# Substitutions in a minibinder for a BrnT family toxin

The target is a bacterial BrnT family toxin.

Target sequence: MEIEFDPAKDATNFAKHGVSLQAANVFDWDTAFEREDDRFDYGEIRIVALGLIGDHVHVLVFTEGSHDDAIRAISLRPAEKHEVRFYYGQV

Starting minibinder: GRAFARYLAREVQGRFLPGYSLADLEEIAYKLGAIYARNADHMSEEAARRSVRRITIRFVKEYFGDVDPDAVEGMFKFVYEELKARHEYEKRLR

Folding the sequences together gives this model.
């Protein structure tokens, strides 16, 4: 899977969260929780995914990329405590 | 679970991916089933369908490398409809 992103958005994301959007390349989709973000009309389908990068839970917001084997990453950040609890508490 | 994944794997192998490992296809189907069951109720049908398609392409590439895109598309369409139908059936039993 290819991770597409706006370099300016990546720089902003890194400055704000300490994580590059490139890190979505190693996001664990197998165990991730996904939900559609329908709070606004973004003009596109946006997905919020809660999942692992290494040993740490992250939140990735993404949409469909330019081709079938791509997504466009919008933001990526470490999960907050309540999100980490949700991720591990769904057992 | 595993019984349904085995059913899907046999149908996929016979219809779309002859000559591919049945054990690997079963593992792919099992993972797709778990992912769909976990996420589908939190998405529109369009979003859930796109998610299954994306992840099917990823897993097929991971397990088998480059595969005929038309075969992968056929596999995705079949598996998606089976997962959706089973999920709807299981919801009625609740």
């Amino acid at each position: 899977m290819e991770i597409e992103f706006d370099p300016a958005k990546d720089a902003t994301n890194f400055a704000k969260h300490g994580v590059s959007l490139q890190a979505a390349n190693v996001f664990d989709w197998d165990t991730a929780f996904e939900r559609e973000d329908d709070r606004f009309d973004y003009g596109e389908i946006r997905i919020v995914a809660l999942g692992l990068i290494g040993d740490h839970v992250h939140v990735l917001v993404f949409t469909e990329g330019s081709h079938d084997d791509a997504i466009r990453a919008i933001s990526l950040r470490p999960a907050e405590k309540h999100e980490v609890r949700f991720y591990y508490g769904q057992v | 679970g595993r019984a349904f994944a085995r059913y899907l794997a046999r149908e996929v192998q016979g219809r779309f991916l002859p000559g591919y490992s049945l054990a690997d296809l079963e593992e792919i189907a099992y993972k797709l089933g778990a992912i769909y069951a976990r996420n589908a109720d939190h998405m529109s049908e369009e979003a859930a369908r796109r998610s299954v398609r994306r992840i099917t392409i990823r897993f097929v590439k991971e397990y088998f490398g480059d595969v005929d895109p038309d075969a992968v598309e056929g596999m995705f369409k079949f598996v998606y409809e089976e997962l959706k139908a089973r999920h709807e059936y299981e919801k009625r039993l609740r």

None of these binders has been made or tested, so every structure and binding effect is a computed prediction.

## The second helix and the following loop

The binder's Lys31 lies against the target's Asp30 and forms a salt bridge with it. Is p.Lys31Ile likely to reinforce the interaction? No, it is predicted to undermine it. Ile31 cannot be placed reliably, so the cause is uncertain, though a branched hydrocarbon may suit this acidic neighbour poorly.

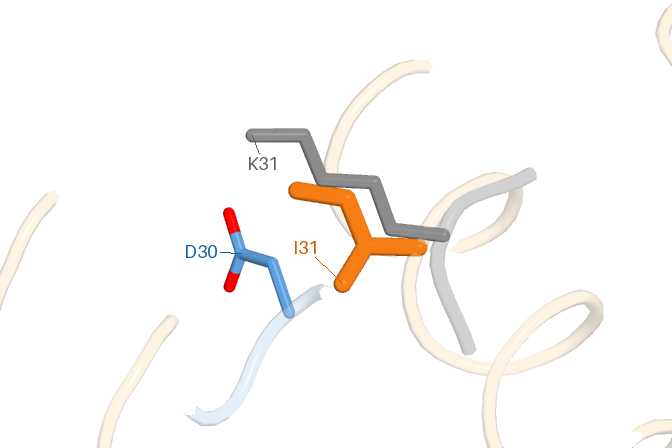
The p.Lys31Ile substitution beside target Asp30, with the old side chain gray, the new one orange and target residues blue. Here and below, any dashes link polar atoms that lie close in one sampled model; the text goes by what most predictions agree on, which may be fewer bonds.

In the binder's loop, Met43 rests on target Glu34 and Ile47. What happens to binding if we introduce p.Met43Arg? Predicted binding decreases. The arginine's position is unresolved, leaving no contacts to explain the result.

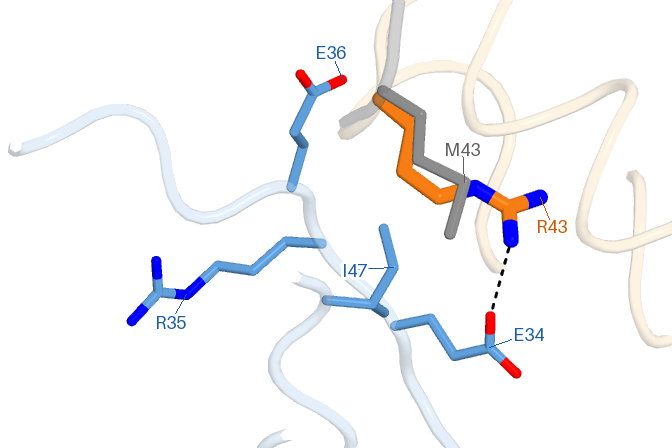
Close-up of p.Met43Arg with target Glu34, Arg35, Glu36 and Ile47.

## Along the third helix

The binder's Ile55 only grazes target Glu34. Does p.Ile55His reduce the binder's hold? No, the modelled hold becomes far firmer, and this mutant becomes the working design, our basis for comparison. His55 lies against target Trp29 and hydrogen-bonds to Glu34. Its ring probably suits both neighbours, offering a flat surface to the aromatic one and a polar nitrogen to the acid.

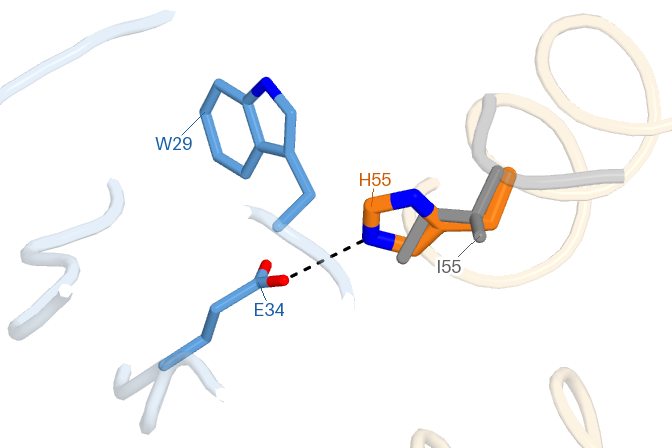
Close-up of p.Ile55His with target Trp29 and Glu34.

Binder Lys61 forms a salt bridge with target Asp69. How does p.Lys61His change affinity? It is expected to lower it. His61 finds no lasting contact, presumably because histidine is shorter and mostly uncharged.

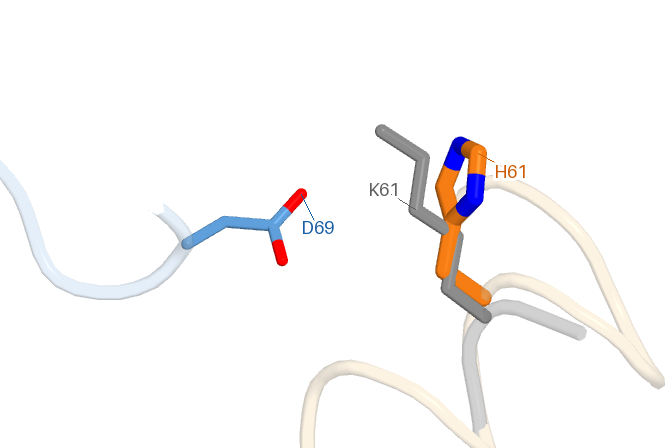
The p.Lys61His substitution beside target Asp69.

Binder Arg50 touches target Ile45 and Glu64, pairing with the latter's charge. Does the p.Arg50Trp mutant lose or gain affinity? It gains predicted affinity, and Trp50 joins His55 in the working design. The indole spreads across target Ile45, Ile47, Phe62, Thr63, Glu64 and Ile71. Covering this largely hydrophobic patch seems to outweigh the lost salt bridge.

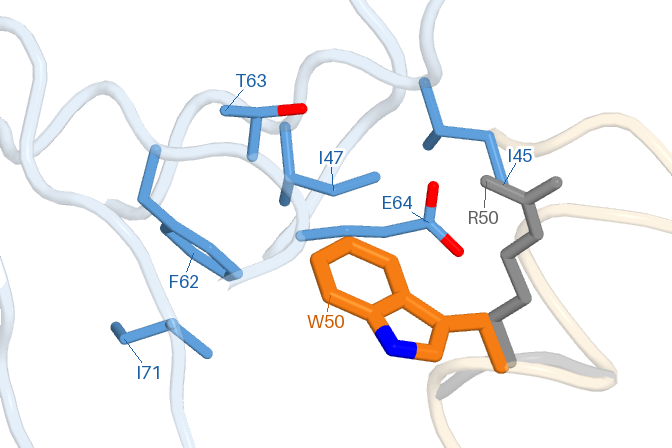
Close-up of p.Arg50Trp among target Ile45, Ile47, Phe62, Thr63, Glu64 and Ile71.

## Facing the target's strands and the Asp30 loop

On the binder's second helix, Asn39 contacts target Phe33 and Glu34 and hydrogen-bonds to the Glu34 backbone. Is p.Asn39Arg likely to reinforce the interaction? No, the modelled interaction is severely undermined. Arg39 gains a salt bridge to Glu34 but gives up the backbone bond and Phe33, while binder Lys31 and Arg38 lose bonds to target Asp30. The charge pair apparently cannot replace asparagine's close fit.

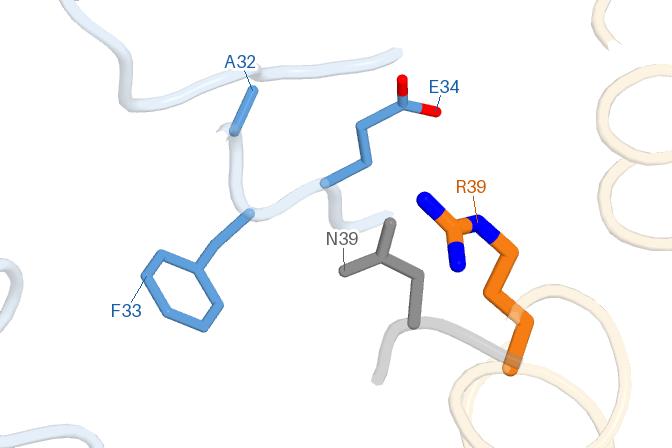
Close-up of p.Asn39Arg with target Ala32, Phe33 and Glu34.

Early in the binder's third helix, Glu46 leans on target Ile45. What happens to binding with p.Glu46Lys? Computed binding stays about the same, and we keep Glu46. Lysine touches the same isoleucine, suggesting that this contact uses the side chain's carbon stem, whatever the charge at its tip.

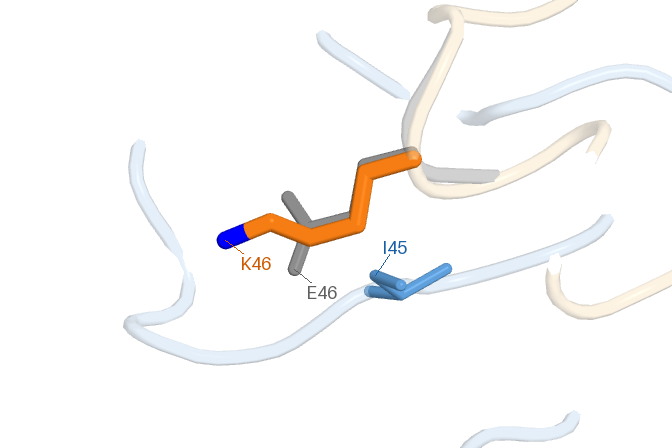
The p.Glu46Lys substitution beside target Ile45.

Ile35, on the binder's second helix, just brushes target Trp29 and Asp30. Does p.Ile35Glu reduce the hold? Yes, the predicted hold weakens. Glu35 brings its negative charge near target Glu34, and binder Lys31, Arg38 and Asn39 each lose a contact. Repulsion probably unsettles this stretch.

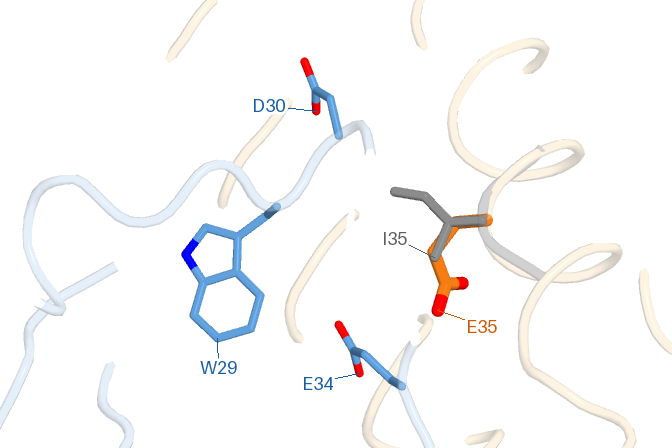
Close-up of p.Ile35Glu with target Trp29, Asp30 and Glu34.

Binder Lys31 still forms its salt bridge with target Asp30. How does p.Lys31Asn change affinity? It leaves predicted affinity about unchanged, so Lys31 stays. Asn31 makes no persistent contact, implying that the bridge is dispensable here. The earlier penalty may reflect isoleucine itself, or the different design that carried it.

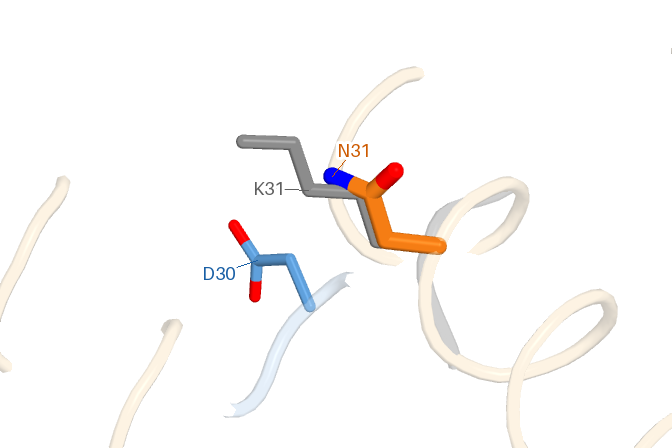
The p.Lys31Asn substitution beside target Asp30.

On the same helix, Arg38 hydrogen-bonds to the target backbone at Asp30 and Ala32 and lies against Thr31 and Phe33. Does the p.Arg38Val mutant lose or gain affinity? It is predicted to lose affinity. Val38 retains only Phe33, which binder Asn39 now stops touching. The likely cause is that valine has neither the reach nor the side-chain donors for those backbone bonds.

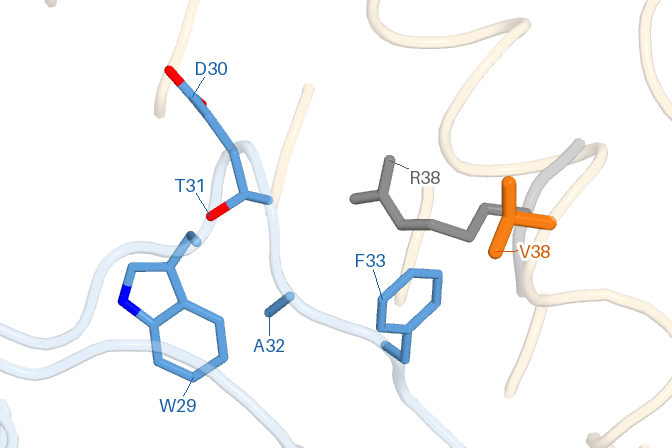
Close-up of p.Arg38Val with target Trp29 through Phe33.

Ala47, on the binder's third helix, sits against target Glu36. Is p.Ala47Trp likely to reinforce the interaction? No, it is expected to undermine it greatly. Trp47 reaches target Glu36, Ile45, Ile47 and Glu64, but binder Glu46 and Trp50 lose Ile45, and Met43 loses Glu36. The added bulk probably crowds out well-placed neighbours.

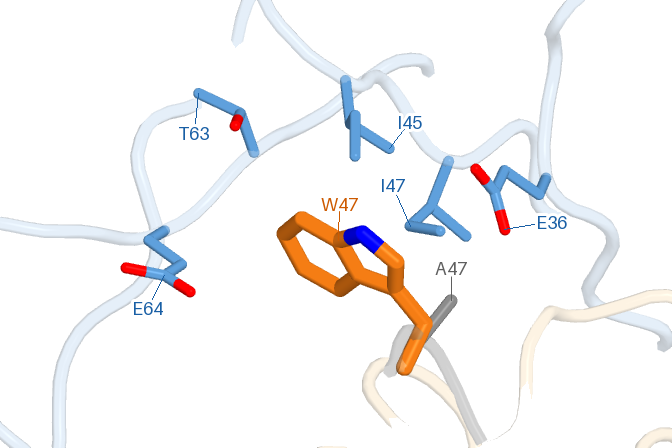
Close-up of p.Ala47Trp among target Glu36, Ile45, Ile47, Thr63 and Glu64.

Return to binder Asn39, nestled against target Phe33 and bonded to the Glu34 backbone. What happens if we introduce p.Asn39Lys? Predicted binding falls sharply. Like arginine, lysine pairs with the Glu34 side chain while losing Phe33 and the backbone bond, and the same bonds to target Asp30 disappear. Again, geometry seems to matter more than complementary charge.

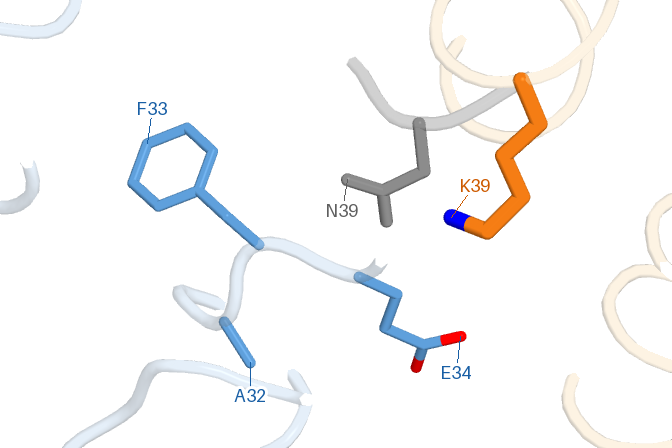
Close-up of p.Asn39Lys with target Ala32, Phe33 and Glu34.

## Across both helices and their connecting loop

Phe59, on the binder's third helix, presses against target Asp30. Does p.Phe59Leu reduce the hold? No, the computed hold becomes firmer, and Leu59 enters the working design. Leucine scarcely reaches Asp30, while binder Lys31 settles against that residue and binder Glu62 brings a like charge near it. The smaller side chain may ease the local fit, but these mixed contacts give no clear explanation.

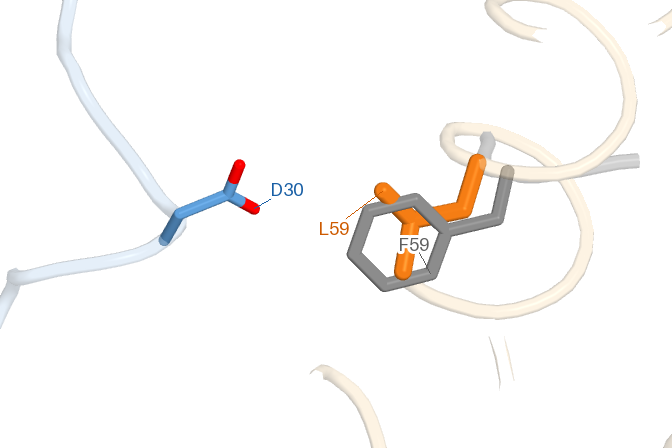
The p.Phe59Leu substitution beside target Asp30.

The binder's loop residue Met43 now rests on target Glu34 and Glu36. How does p.Met43Arg change affinity in this setting? It lowers predicted affinity steeply. Arg43 forms a salt bridge with Glu34 and touches target Arg35 and Glu36. Those contacts alone do not explain the loss, though confining a bulky, charged group here may cost more than the bridge repays.

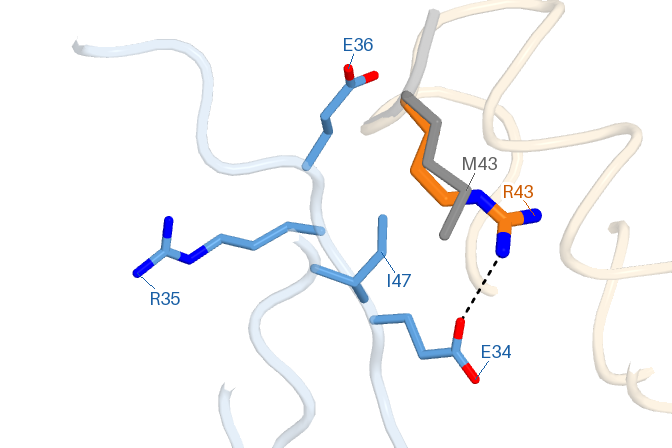
Close-up of p.Met43Arg with target Glu34, Arg35, Glu36 and Ile47.

Ile57, on the binder's third helix, contacts the target's loop residues Asp68 and Asp69. Does the p.Ile57Leu mutant lose or gain affinity? Neither, to any clear extent, in the prediction, so Ile57 remains. Leu57 touches only Asp68, suggesting that contact with Asp69 from this position adds little.

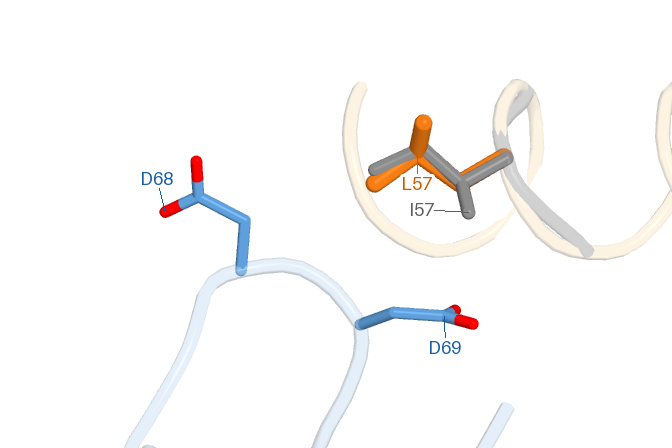
Close-up of p.Ile57Leu with target Asp68 and Asp69.

Binder Asn39 still meets target Phe33 and Glu34, with its hydrogen bond to the latter's backbone. Is p.Asn39Ile likely to reinforce the interaction? No, the modelled interaction is much weaker. Ile39 merely touches Glu34. Charged and hydrophobic replacements alike forfeit Phe33 and the backbone bond, pointing to those contacts as the probable source of asparagine's value.

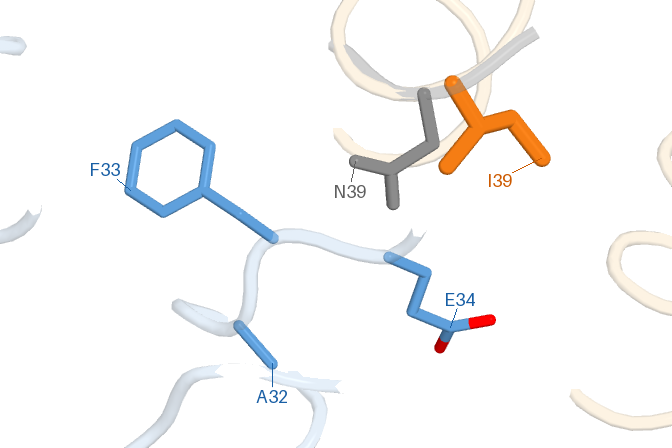
Close-up of p.Asn39Ile with target Ala32, Phe33 and Glu34.

Arg58, on the binder's third helix, lies against target Met1 and Trp29 and forms a salt bridge with Asp30. What happens to binding with p.Arg58Gly? Predicted binding drops a long way. Gly58 keeps only a faint contact with Met1. Losing both packing and charge probably explains this, and glycine may also loosen the helix.

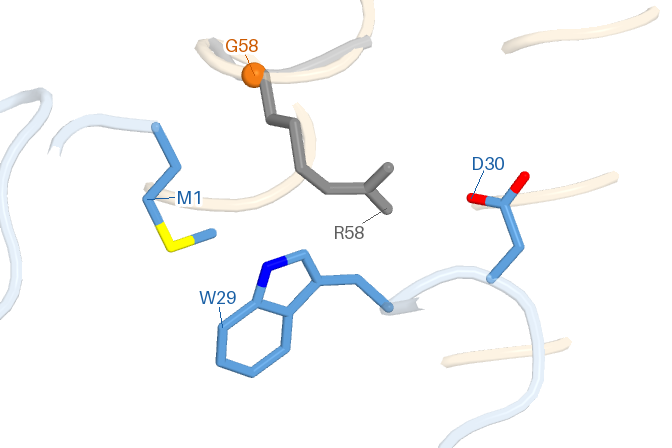
Close-up of p.Arg58Gly with target Met1, Trp29 and Asp30.

## The whole interface

The best design carries p.Arg50Trp, p.Ile55His and p.Phe59Leu, and is predicted to bind far better than the start.

Its sequence: GRAFARYLAREVQGRFLPGYSLADLEEIAYKLGAIYARNADHMSEEAARWSVRRHTIRLVKEYFGDVDPDAVEGMFKFVYEELKARHEYEKRLR

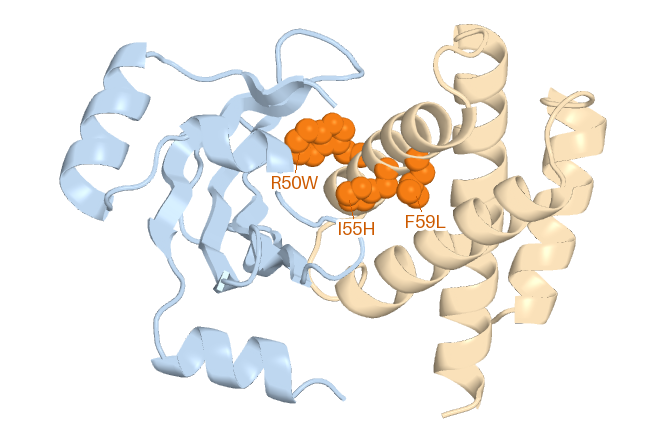
The final complex, with the target pale blue, the binder pale orange and side chains that differ from the start as orange spheres.

What does this target want from a binder? The predictions favor a broad aromatic side chain at binder position 50 to cover the hydrophobic patch, and histidine at 55 to meet target Trp29 and Glu34. They favor side chains that hydrogen-bond to the target backbone, Arg38 and especially Asn39, and long, positive ones at 58 and 61, facing target Asp30 and Asp69. Leucine is preferred to phenylalanine at 59, while asparagine at 31, lysine at 46 and leucine at 57 make little difference.

The same predictions argue against isoleucine at binder position 31, an acid at 35 and a bulky ring in place of alanine at 47. Although the target surface is acidic, they also favor keeping Asn39 and the flexible, uncharged Met43 over trading either for a new salt bridge.